Reshaping a nanobody interface on zebrafish WDR83

The starting design is a 123-residue nanobody that lies across loops and strands of zebrafish WD repeat domain-containing protein 83. Every structure and outcome here is computed, and none rests on a measured affinity.

Target: MAFPQPRPQAPQLPQHLWRTVDCQQGAVRAVRFNADGNYLLTCGSDKSLKLWSVSRGTLLKTYSGHGYEVLDADGSYDNSQLCSCSSDKTVILWDVASGQVTRKLRGHAGKVNCVQFNEEATVMLSGSIDGTVRCWDTRSRRMEPIQILDESQDGISSLKVSEHELLTGSVDGRVRRYDLRMGQLQVDYIGSPITCVCFSRDGQCTLSSSLDSTVRLLDKSTGEMLGEYSGHVNKGYKLDCCLTDKDTHVLSCSEDGHVYYWDLVEGSLTLKLPVGKAVVQSLSFHPTEPRLLTSMEGRVQVWGAEPEDAAENES

Starting nanobody: QVQLVETGGGLVQPGGSLRLSCTASGFTFSTYAMNWVRQAPGKGLEWLSGISSGGSYTSYADSVKGRFTISRDNAKNTLYLQMNSLQPDDTAVYFCARDTSSGWYLEDAFDIWGQGTQVTVSS

Structure prediction before any mutation:
């Protein structure tokens, strides 16, 4: 007589809508958690950057100073500073508490698609349609970048910084990884315009999304393709991809109004999350919890792994 | 002044070839994706081809794939369209257009247009 086998437990994936925020910023081009995951940033086509409480869904501050759409933003790990980039060709460093512009950095020859602080927030890195990545000293009054990386043959779409490494994605179909200590460069050829790049949480893999509607997972050290994820639609938009908080699943935005989840190892589709009827342009995964942000048109939604009733005890 | 000027149109026999040029001035050409669009007599606009700001990525409408080739020379601020195997239904005014988005946005397609150049394919 065999005993019944226990059922596998369901994955802890954010699939339950907790909150909808109408940002009143026109289209929200990017949504980002801050470093501790308690706040979120919204980048508006109306030229504004806004900071919100994740748990309460309330607006905390509006940052005005860009002359055109805000395309990306990042918060420093200590929550004292923000950086943002825009179609106005500038990068702005903000003081969070006062809302004042600390620095407005010019030099890129075209719109700036991505921006991030390094871990210590001593440097901002920005990537532009002009094909350059520029490194800016956050504490210097100098207006010139401390370094310009110009290996790309076309625009930069995405960048991420982890410890001593810089990962970039380009319209030229290449993912580039710079070892900033050793001055070394590794290039992985994908063959289609890159829309987003990121590191795995354990730092051993890189993930890239591209306009061939495919997300690819590569071994960082060897360049070997470990996974390939498709079925979504990414043909004309700069869409975000990411990994879950525990590196169990791959996520991608899609032009069909869904966020797709694939099992990292098996490569199979686990969940096709309906967000709405328009392009889901941006997503951000919580640093340590199964919580997801999505943007679609002018709305941001917060998703959790369990129904909101179970989560409200912590509001 | 921001300006795009097309040249190279004309009359050609069926099966023939033409090369169109579009010269840009008044903006940083190398930081914009560029497109070719045509309008046949009595018809609407038809997108034909696009090229990324650095020239590394190109795309084509099915109607011209394999026959037309888009290219750019950023040092000369010039966009090109090589048209081969032309047929009478290719008769149109051909425009170059500046993309307001990167080559991965399709929402606000084109903000600056040239005046167009006439291409006529007839025997």
């Amino acid at each position: 007589m065999a005993f019944p086998q226990p059922r596998p437990q369901a994955p802890q994936l954010p699939q339950h809508l907790w909150r909808t925020v109408d940002c009143q910023q026109g289209a929200v081009r990017a949504v980002r958690f801050n470093a501790d995951g308690n706040y979120l940033l919204t980048c508006g086509s109306d030229k504004s950057l806004k900071l919100w409480s994740v748990s309460r869904g309330t607006l905390l501050k509006t940052y005005s100073g860009h002359g055109y759409e805000v395309l990306d933003a990042d918060g420093s790990y200590d929550n004292s500073q923000l950086c943002s980039c825009s179609s106005d060709k500038t990068v702005i460093l903000w003081d969070v508490a006062s809302g004042q512009v600390t620095r407005k950095l010019r030099g890129h020859a075209g719109k700036v698609n991505c921006v991030q602080f390094n871990e210590e927030a001593t440097v901002m890195l920005s990537g532009s349609i002009d094909g350059t990545v520029r490194c800016w000293d956050t504490r210097s009054r100098r207006m010139e970048p401390i370094q310009i990386l110009d290996e790309s043959q076309d625009g930069i779409s995405s960048l991420k910084v982890s410890e001593h490494e810089l990962l970039t994605g380009s319209v030229d179909g290449r993912v580039r990884r710079y070892d900033l200590r050793m001055g070394q460069l590794q290039v992985d050829y994908i063959g289609s315009p890159i829309t987003c790049v990121c590191f795995s949480r354990d730092g051993q893999c890189t993930l890239s999304s591209s306009l061939d509607s495919t997300v690819r997972l590569l071994d960082k050290s060897t360049g070997e393709m470990l996974g390939e994820y498709s079925g979504h639609v990414n043909k004309g938009y700069k869409l975000d991809c990411c990994l879950t908080d525990k590196d169990t699943h791959v996520l991608s935005c899609s032009e069909d109004g869904h966020v797709y989840y694939w099992d990292l190892v098996e490569g199979s589709l686990t969940l096709k999350l309906p967000v709405g009827k328009a392009v889901v342009q941006s997503l951000s995964f919580h640093p340590t919890e199964p919580r997801l942000l999505t943007s679609m048109e002018g709305r941001v939604q917060v998703w959790g792994a369990e129904p909101e009733d179970a989560a409200e005890n912590e509001s | 002044q921001v300006q795009l000027v097309e040249t190279g149109g004309g009359l050609v026999q069926p099966g023939g070839s033409l090369r169109l040029s579009c010269t840009a001035s008044g903006f940083t050409f190398s930081t914009y994706a560029m497109n070719w669009v045509r309008q046949a007599p009595g018809k609407g606009l038809e997108w034909l081809s696009g090229i990324s700001s650095g020239g590394s990525y190109t795309s084509y409408a099915d109607s011209v794939k394999g026959r037309f080739t888009i290219s750019r020379d950023n040092a000369k601020n010039t966009l090109y369209l090589q048209m081969n195997s032309l047929q009478p239904d290719d008769t149109a005014v051909y425009f170059c257009a500046r993309d307001t988005s990167s080559g991965w946005y399709l929402e606000d397609a084109f903000d600056i247009w040239g005046q167009g150049t006439q291409v006529t394919v007839s025997s």

Numbering runs sequentially along each chain, without an antibody scheme. CDR2 wraps target Asp154 in hydrogen bonds from Ser52 through Ser56, and CDR1 Thr31 rests on target Ala109, Gly110 and Asp130. From CDR3, Trp104 reaches into a patch lined by target Ser157, Val171, Tyr237 and Lys238. This design is the initial baseline, and all substitutions are in the nanobody.

The first mutant, Y57V/W104F/L106Q, alters that tryptophan along with Tyr57, which touches target Pro193, and Leu106, which touches target Gly236. With these substitutions, predicted binding is comparable, so the baseline stays. Val57 still meets the proline, Gln106 hydrogen-bonds to target Glu69, and Phe104 remains in the patch while reaching target Thr195 and Leu211. A smaller aromatic ring seems adequate in this combination.

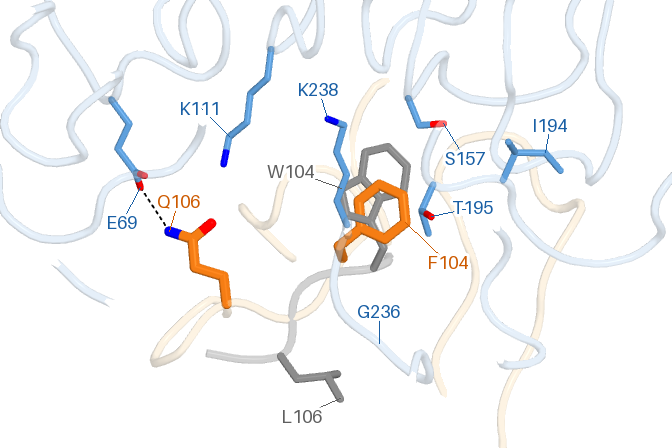
W104F/L106Q near target Glu69, Ser157, Thr195 and Lys238, with old side chains gray, new ones orange and target residues blue. Throughout, dashed lines are the polar contacts of just the one model drawn; the text goes by what most predictions agree on, which may be fewer bonds.

S102E/W104E/Y105L replaces Trp104 and two residues that only graze the target, Ser102 at Lys111 and Tyr105 around Arg29 and Gln281. The prediction favors the baseline by a wide margin. No reliable pose emerges, plausibly because a charged side chain displaces the large ring and nothing else fills its place.

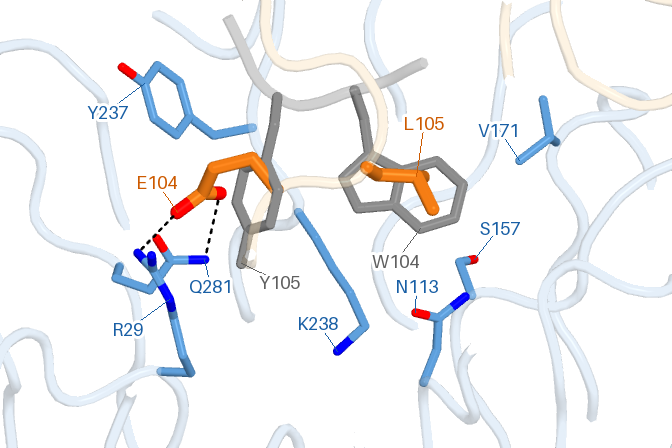
W104E/Y105L, with the old binder superposed on the new pose, near target Arg29, Ser157, Val171 and Tyr237.

S102Y changes only the serine beside target Lys111. Predicted affinity turns out higher, and this mutant becomes the baseline. Tyr102 lies against target Ile129, probably covering hydrophobic surface that serine is too short to reach.

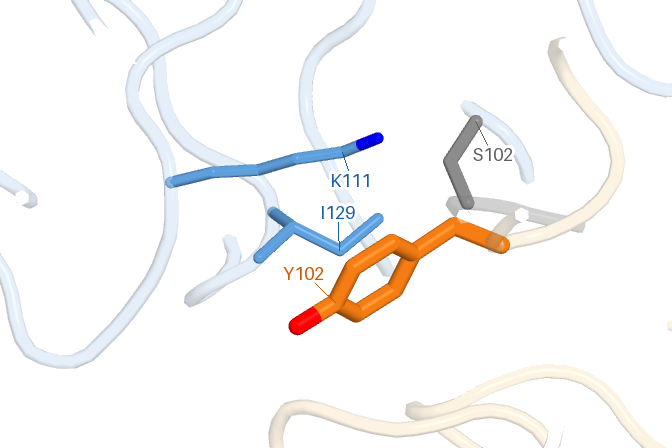
S102Y beside target Lys111 and Ile129.

In this baseline Thr31 also touches target Ile129, while Trp104 contacts target Ser157, Val171 and Lys238 and shares a backbone hydrogen bond with Gly236. For T31M/W104I, the computed verdict is destabilizing, and the pair is dropped. Ile104 keeps the backbone bond but loses the ring's contacts, and Met31 loses target Gly110 and Ile129. Either loss could outweigh the hydrogen bonds gained elsewhere in CDR3.

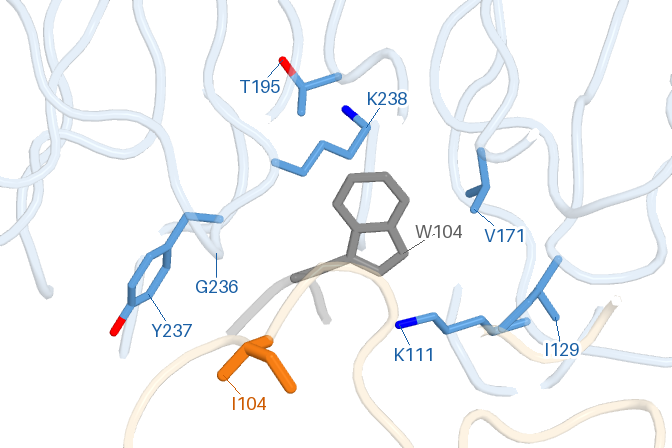
W104I among target Val171, Gly236, Tyr237 and Lys238.

Y102E/W104E takes the rings away from both target Ile129 and the Ser157 patch. If these substitutions are made, binding is expected to be far poorer, so the baseline stands. Again the nanobody cannot be placed with confidence, which suggests that two carboxylates cannot supply the missing packing.

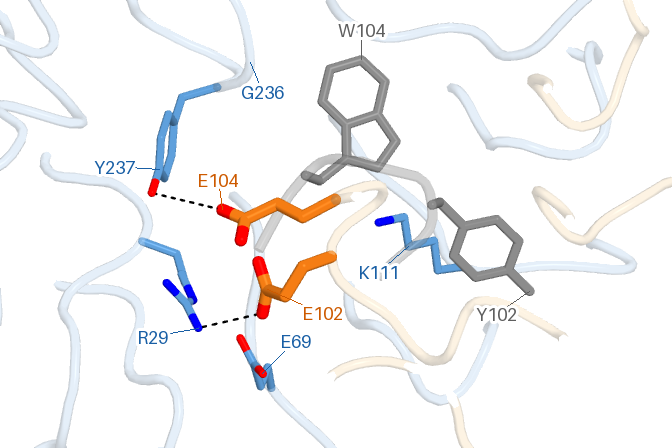
Y102E/W104E, with the old binder superposed on the new pose, near target Arg29, Lys111 and Tyr237.

G103W puts a bulky ring where glycine just brushes target Gly236 and Tyr237. Against the baseline it is a predicted tie, and it is not kept. Trp103 contacts target Val171, Pro193 and Leu211, but Tyr102 leaves target Ile129 and Glu107 loses a salt bridge to target Arg29. The gains and losses may cancel.

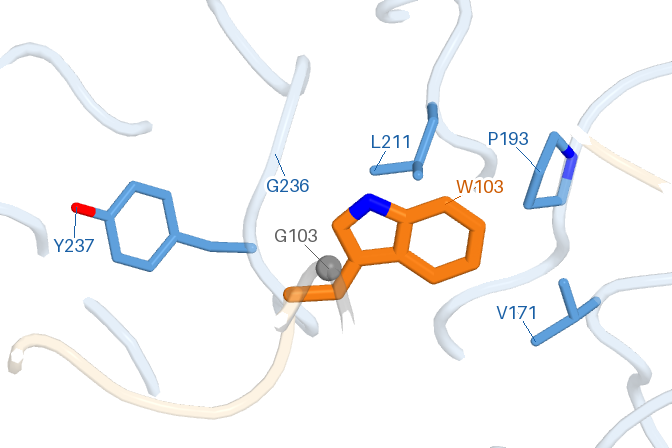
G103W among target Val171, Pro193, Leu211 and Gly236.

Y102E/G103W/W104E combines the previous two mutants, changing the stretch that runs from target Ile129 to the Ser157 patch. Modelled affinity turns out essentially unchanged, and the baseline remains. The pose shifts, with Trp103 occupying the patch, Glu104 bonding to target Gly236 through the backbone, and Glu102 pairing with target Arg29. Only Trp103 separates this mutant from Y102E/W104E, so the patch apparently accepts a ring from either position.

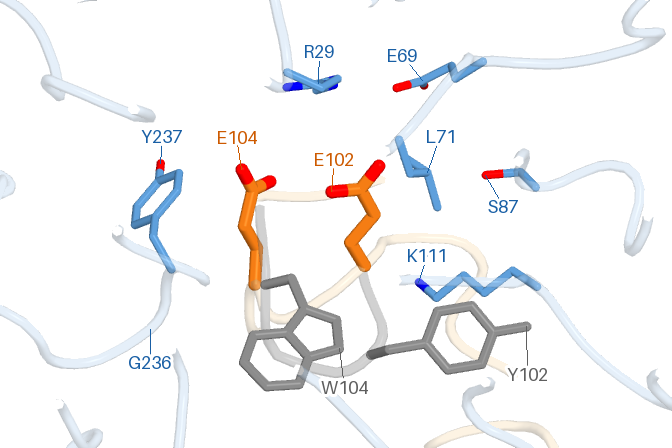
Y102E/W104E near target Arg29, Glu69, Lys111 and Gly236.

A33W/T100P/Y102E changes Ala33 and Thr100, neither in steady contact, and the tyrosine on target Ile129. The combination is computed to stabilize binding and becomes the baseline. Trp33 now covers target Val171, Trp104 moves toward target Leu211, and Glu102 keeps the Ile129 contact. Pro100 makes no lasting contact but may stiffen the loop. The credit cannot be assigned to any one substitution.

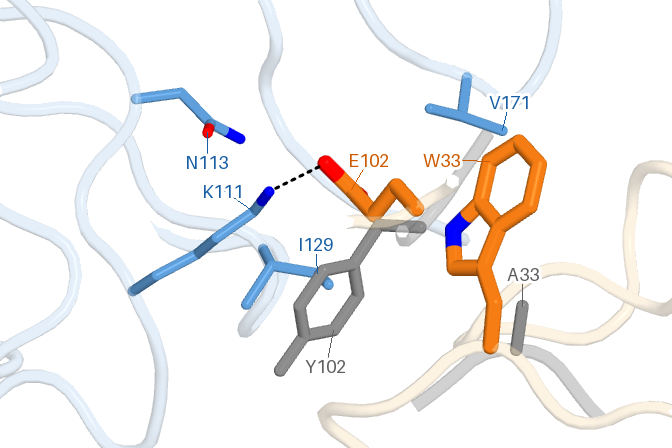
A33W/Y102E beside target Lys111, Asn113, Ile129 and Val171.

S30R/S56T/G103W/W104E/Y105M spans all three CDRs. Beforehand, Ser30 is free, Ser56 bonds to target Asp154, Gly103 skims Gly236, Trp104 lies on Thr195 and Leu211, and Tyr105 meets Arg29, Leu71 and Gln281. Binding is expected to be comparable, and the set is left behind. Trp103 takes over the patch, Thr56 preserves the bonds to target Asp154, and Met105 moves to target Tyr237, while Arg30 hardly engages. This looks like an even exchange of contacts.

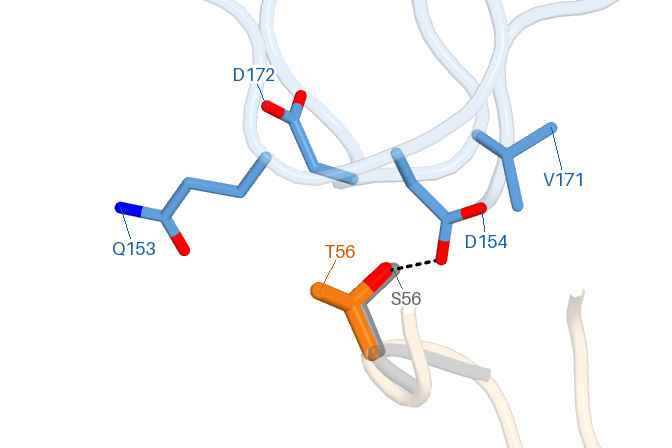
S56T beside target Gln153, Asp154, Val171 and Asp172.

G103W/Y105L/A109S changes the same glycine and tyrosine, plus the nanobody's own Ala109, which has no steady contact. The modelled comparison is a tie, leaving the baseline in place. Trp103 gains target Thr195 and Leu211 just as Trp104 loses them, so adjacent tryptophans seem to compete for one surface. Leu105 settles on target Gly236 and Tyr237, and Ser109 stays clear.

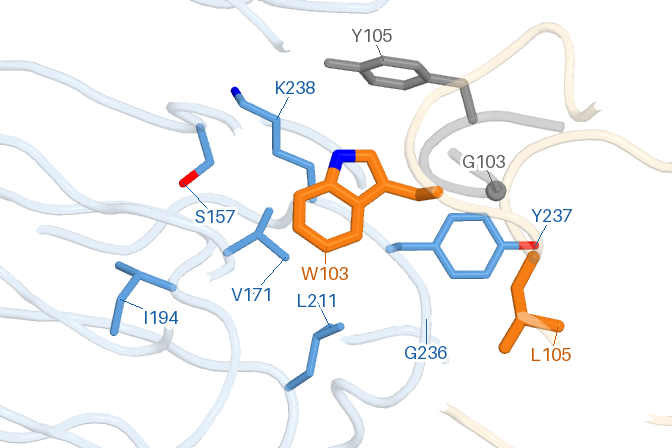
G103W/Y105L near target Leu211, Gly236, Tyr237 and Lys238.

S101D/G103W/W104E alters Ser101, at the fringe of target Lys111, together with the glycine by target Gly236 and the tryptophan on Tyr237 and Lys238. Predicted affinity comes out higher, making this the baseline. Asp101 forms a salt bridge with target Lys111, Trp103 sits against Ser157, Tyr237 and Lys238, and the Glu104 backbone bonds to Gly236 and Tyr237. The added charge pair is a plausible contributor, though S101D is not tested alone.

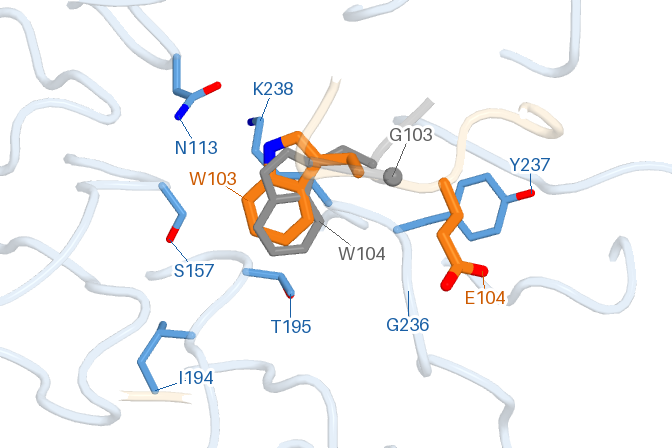
G103W/W104E among target Ser157, Gly236, Tyr237 and Lys238.

L106F/E107S replaces two residues that now have no consistent target contact. It is predicted to destabilize binding and is discarded. Phe106 finds target Ala27 and Glu297, but Glu102 loses its salt bridge to target Lys111, its hydrogen bond to Asn113 and its contact with Ile129. The substitutions may draw the loop away from more useful partners.

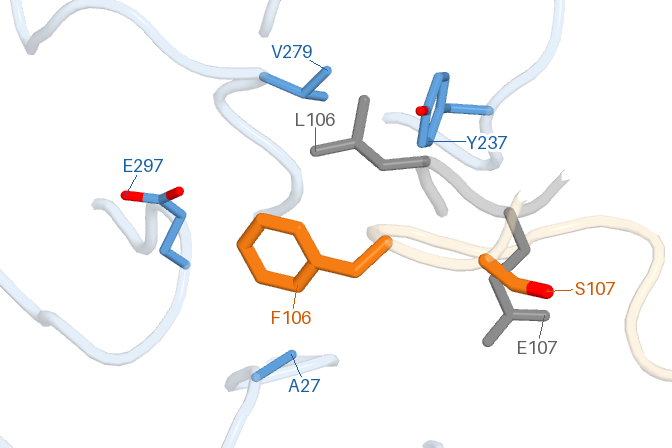
L106F/E107S near target Ala27, Tyr237, Val279 and Glu297.

S56T alone adds a methyl group to the serine against target Asp154 and Asp172. Expected binding is comparable, so serine stays. Thr56 keeps those interactions and adds target Gln153, while Glu104 loses its backbone bonds. The retained hydroxyl probably accounts for the tolerance.

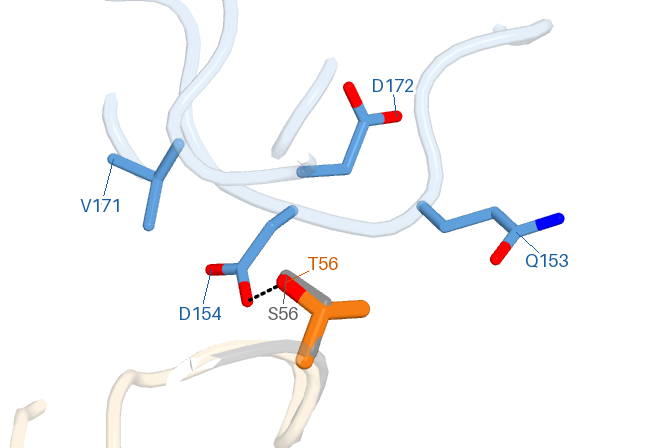
S56T with target Gln153, Asp154 and Asp172.

S56T/Y105M adds to that substitution the removal of the ring lying on target Arg29, Tyr237 and Gln281. Neither side has a predicted advantage, and the baseline is retained. Thr56 behaves as before and Met105 touches target Gly236, while Asp101 loses its salt bridge and Glu102 its bond to target Asn113. New packing by Tyr57, Glu102 and Trp103 may compensate, so neither polar contact looks indispensable.

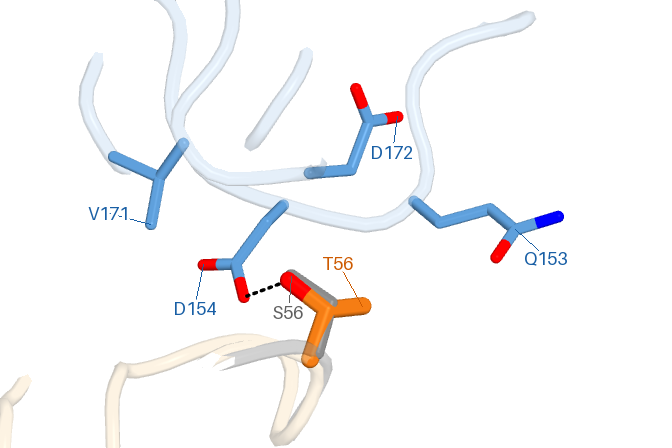
The S56T substitution of S56T/Y105M, beside target Gln153, Asp154 and Asp172.

The best design overall carries A33W/T100P/S101D/S102E/G103W/W104E. It has a confidently modelled interface and is predicted to bind far better than the start.

Final nanobody: QVQLVETGGGLVQPGGSLRLSCTASGFTFSTYWMNWVRQAPGKGLEWLSGISSGGSYTSYADSVKGRFTISRDNAKNTLYLQMNSLQPDDTAVYFCARDPDEWEYLEDAFDIWGQGTQVTVSS

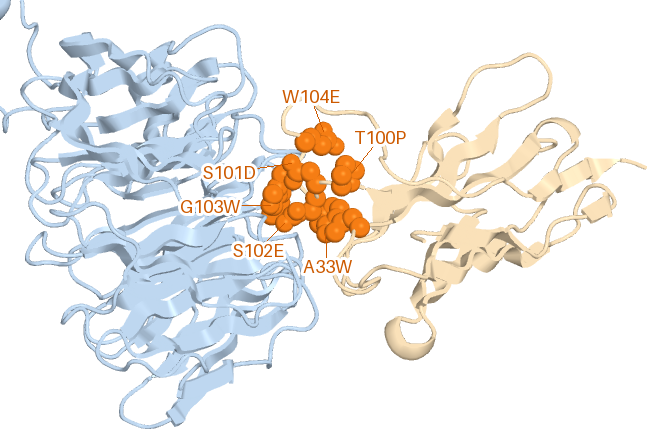
The final complex, with the target pale blue, the nanobody pale orange and side chains that differ from the start as orange spheres.

Against this target, the predictions favor keeping the small CDR2 residues at 52 to 56 hydrogen-bonded around target Asp154, with serine or threonine at 56. They favor an aromatic ring at nanobody position 103 or 104 against target Tyr237 and Lys238, with no evident benefit from tryptophans at both. The best combination adds tryptophan at 33 over target Val171, proline at 100, and acidic residues at 101 and 102 facing target Lys111, with 102 long enough to reach Ile129. Positions 57 and 105 appear more forgiving. The changes to avoid are those that pull residue 102 off its partners and, above all, glutamate at 104 without a neighboring ring at 103 to fill the patch.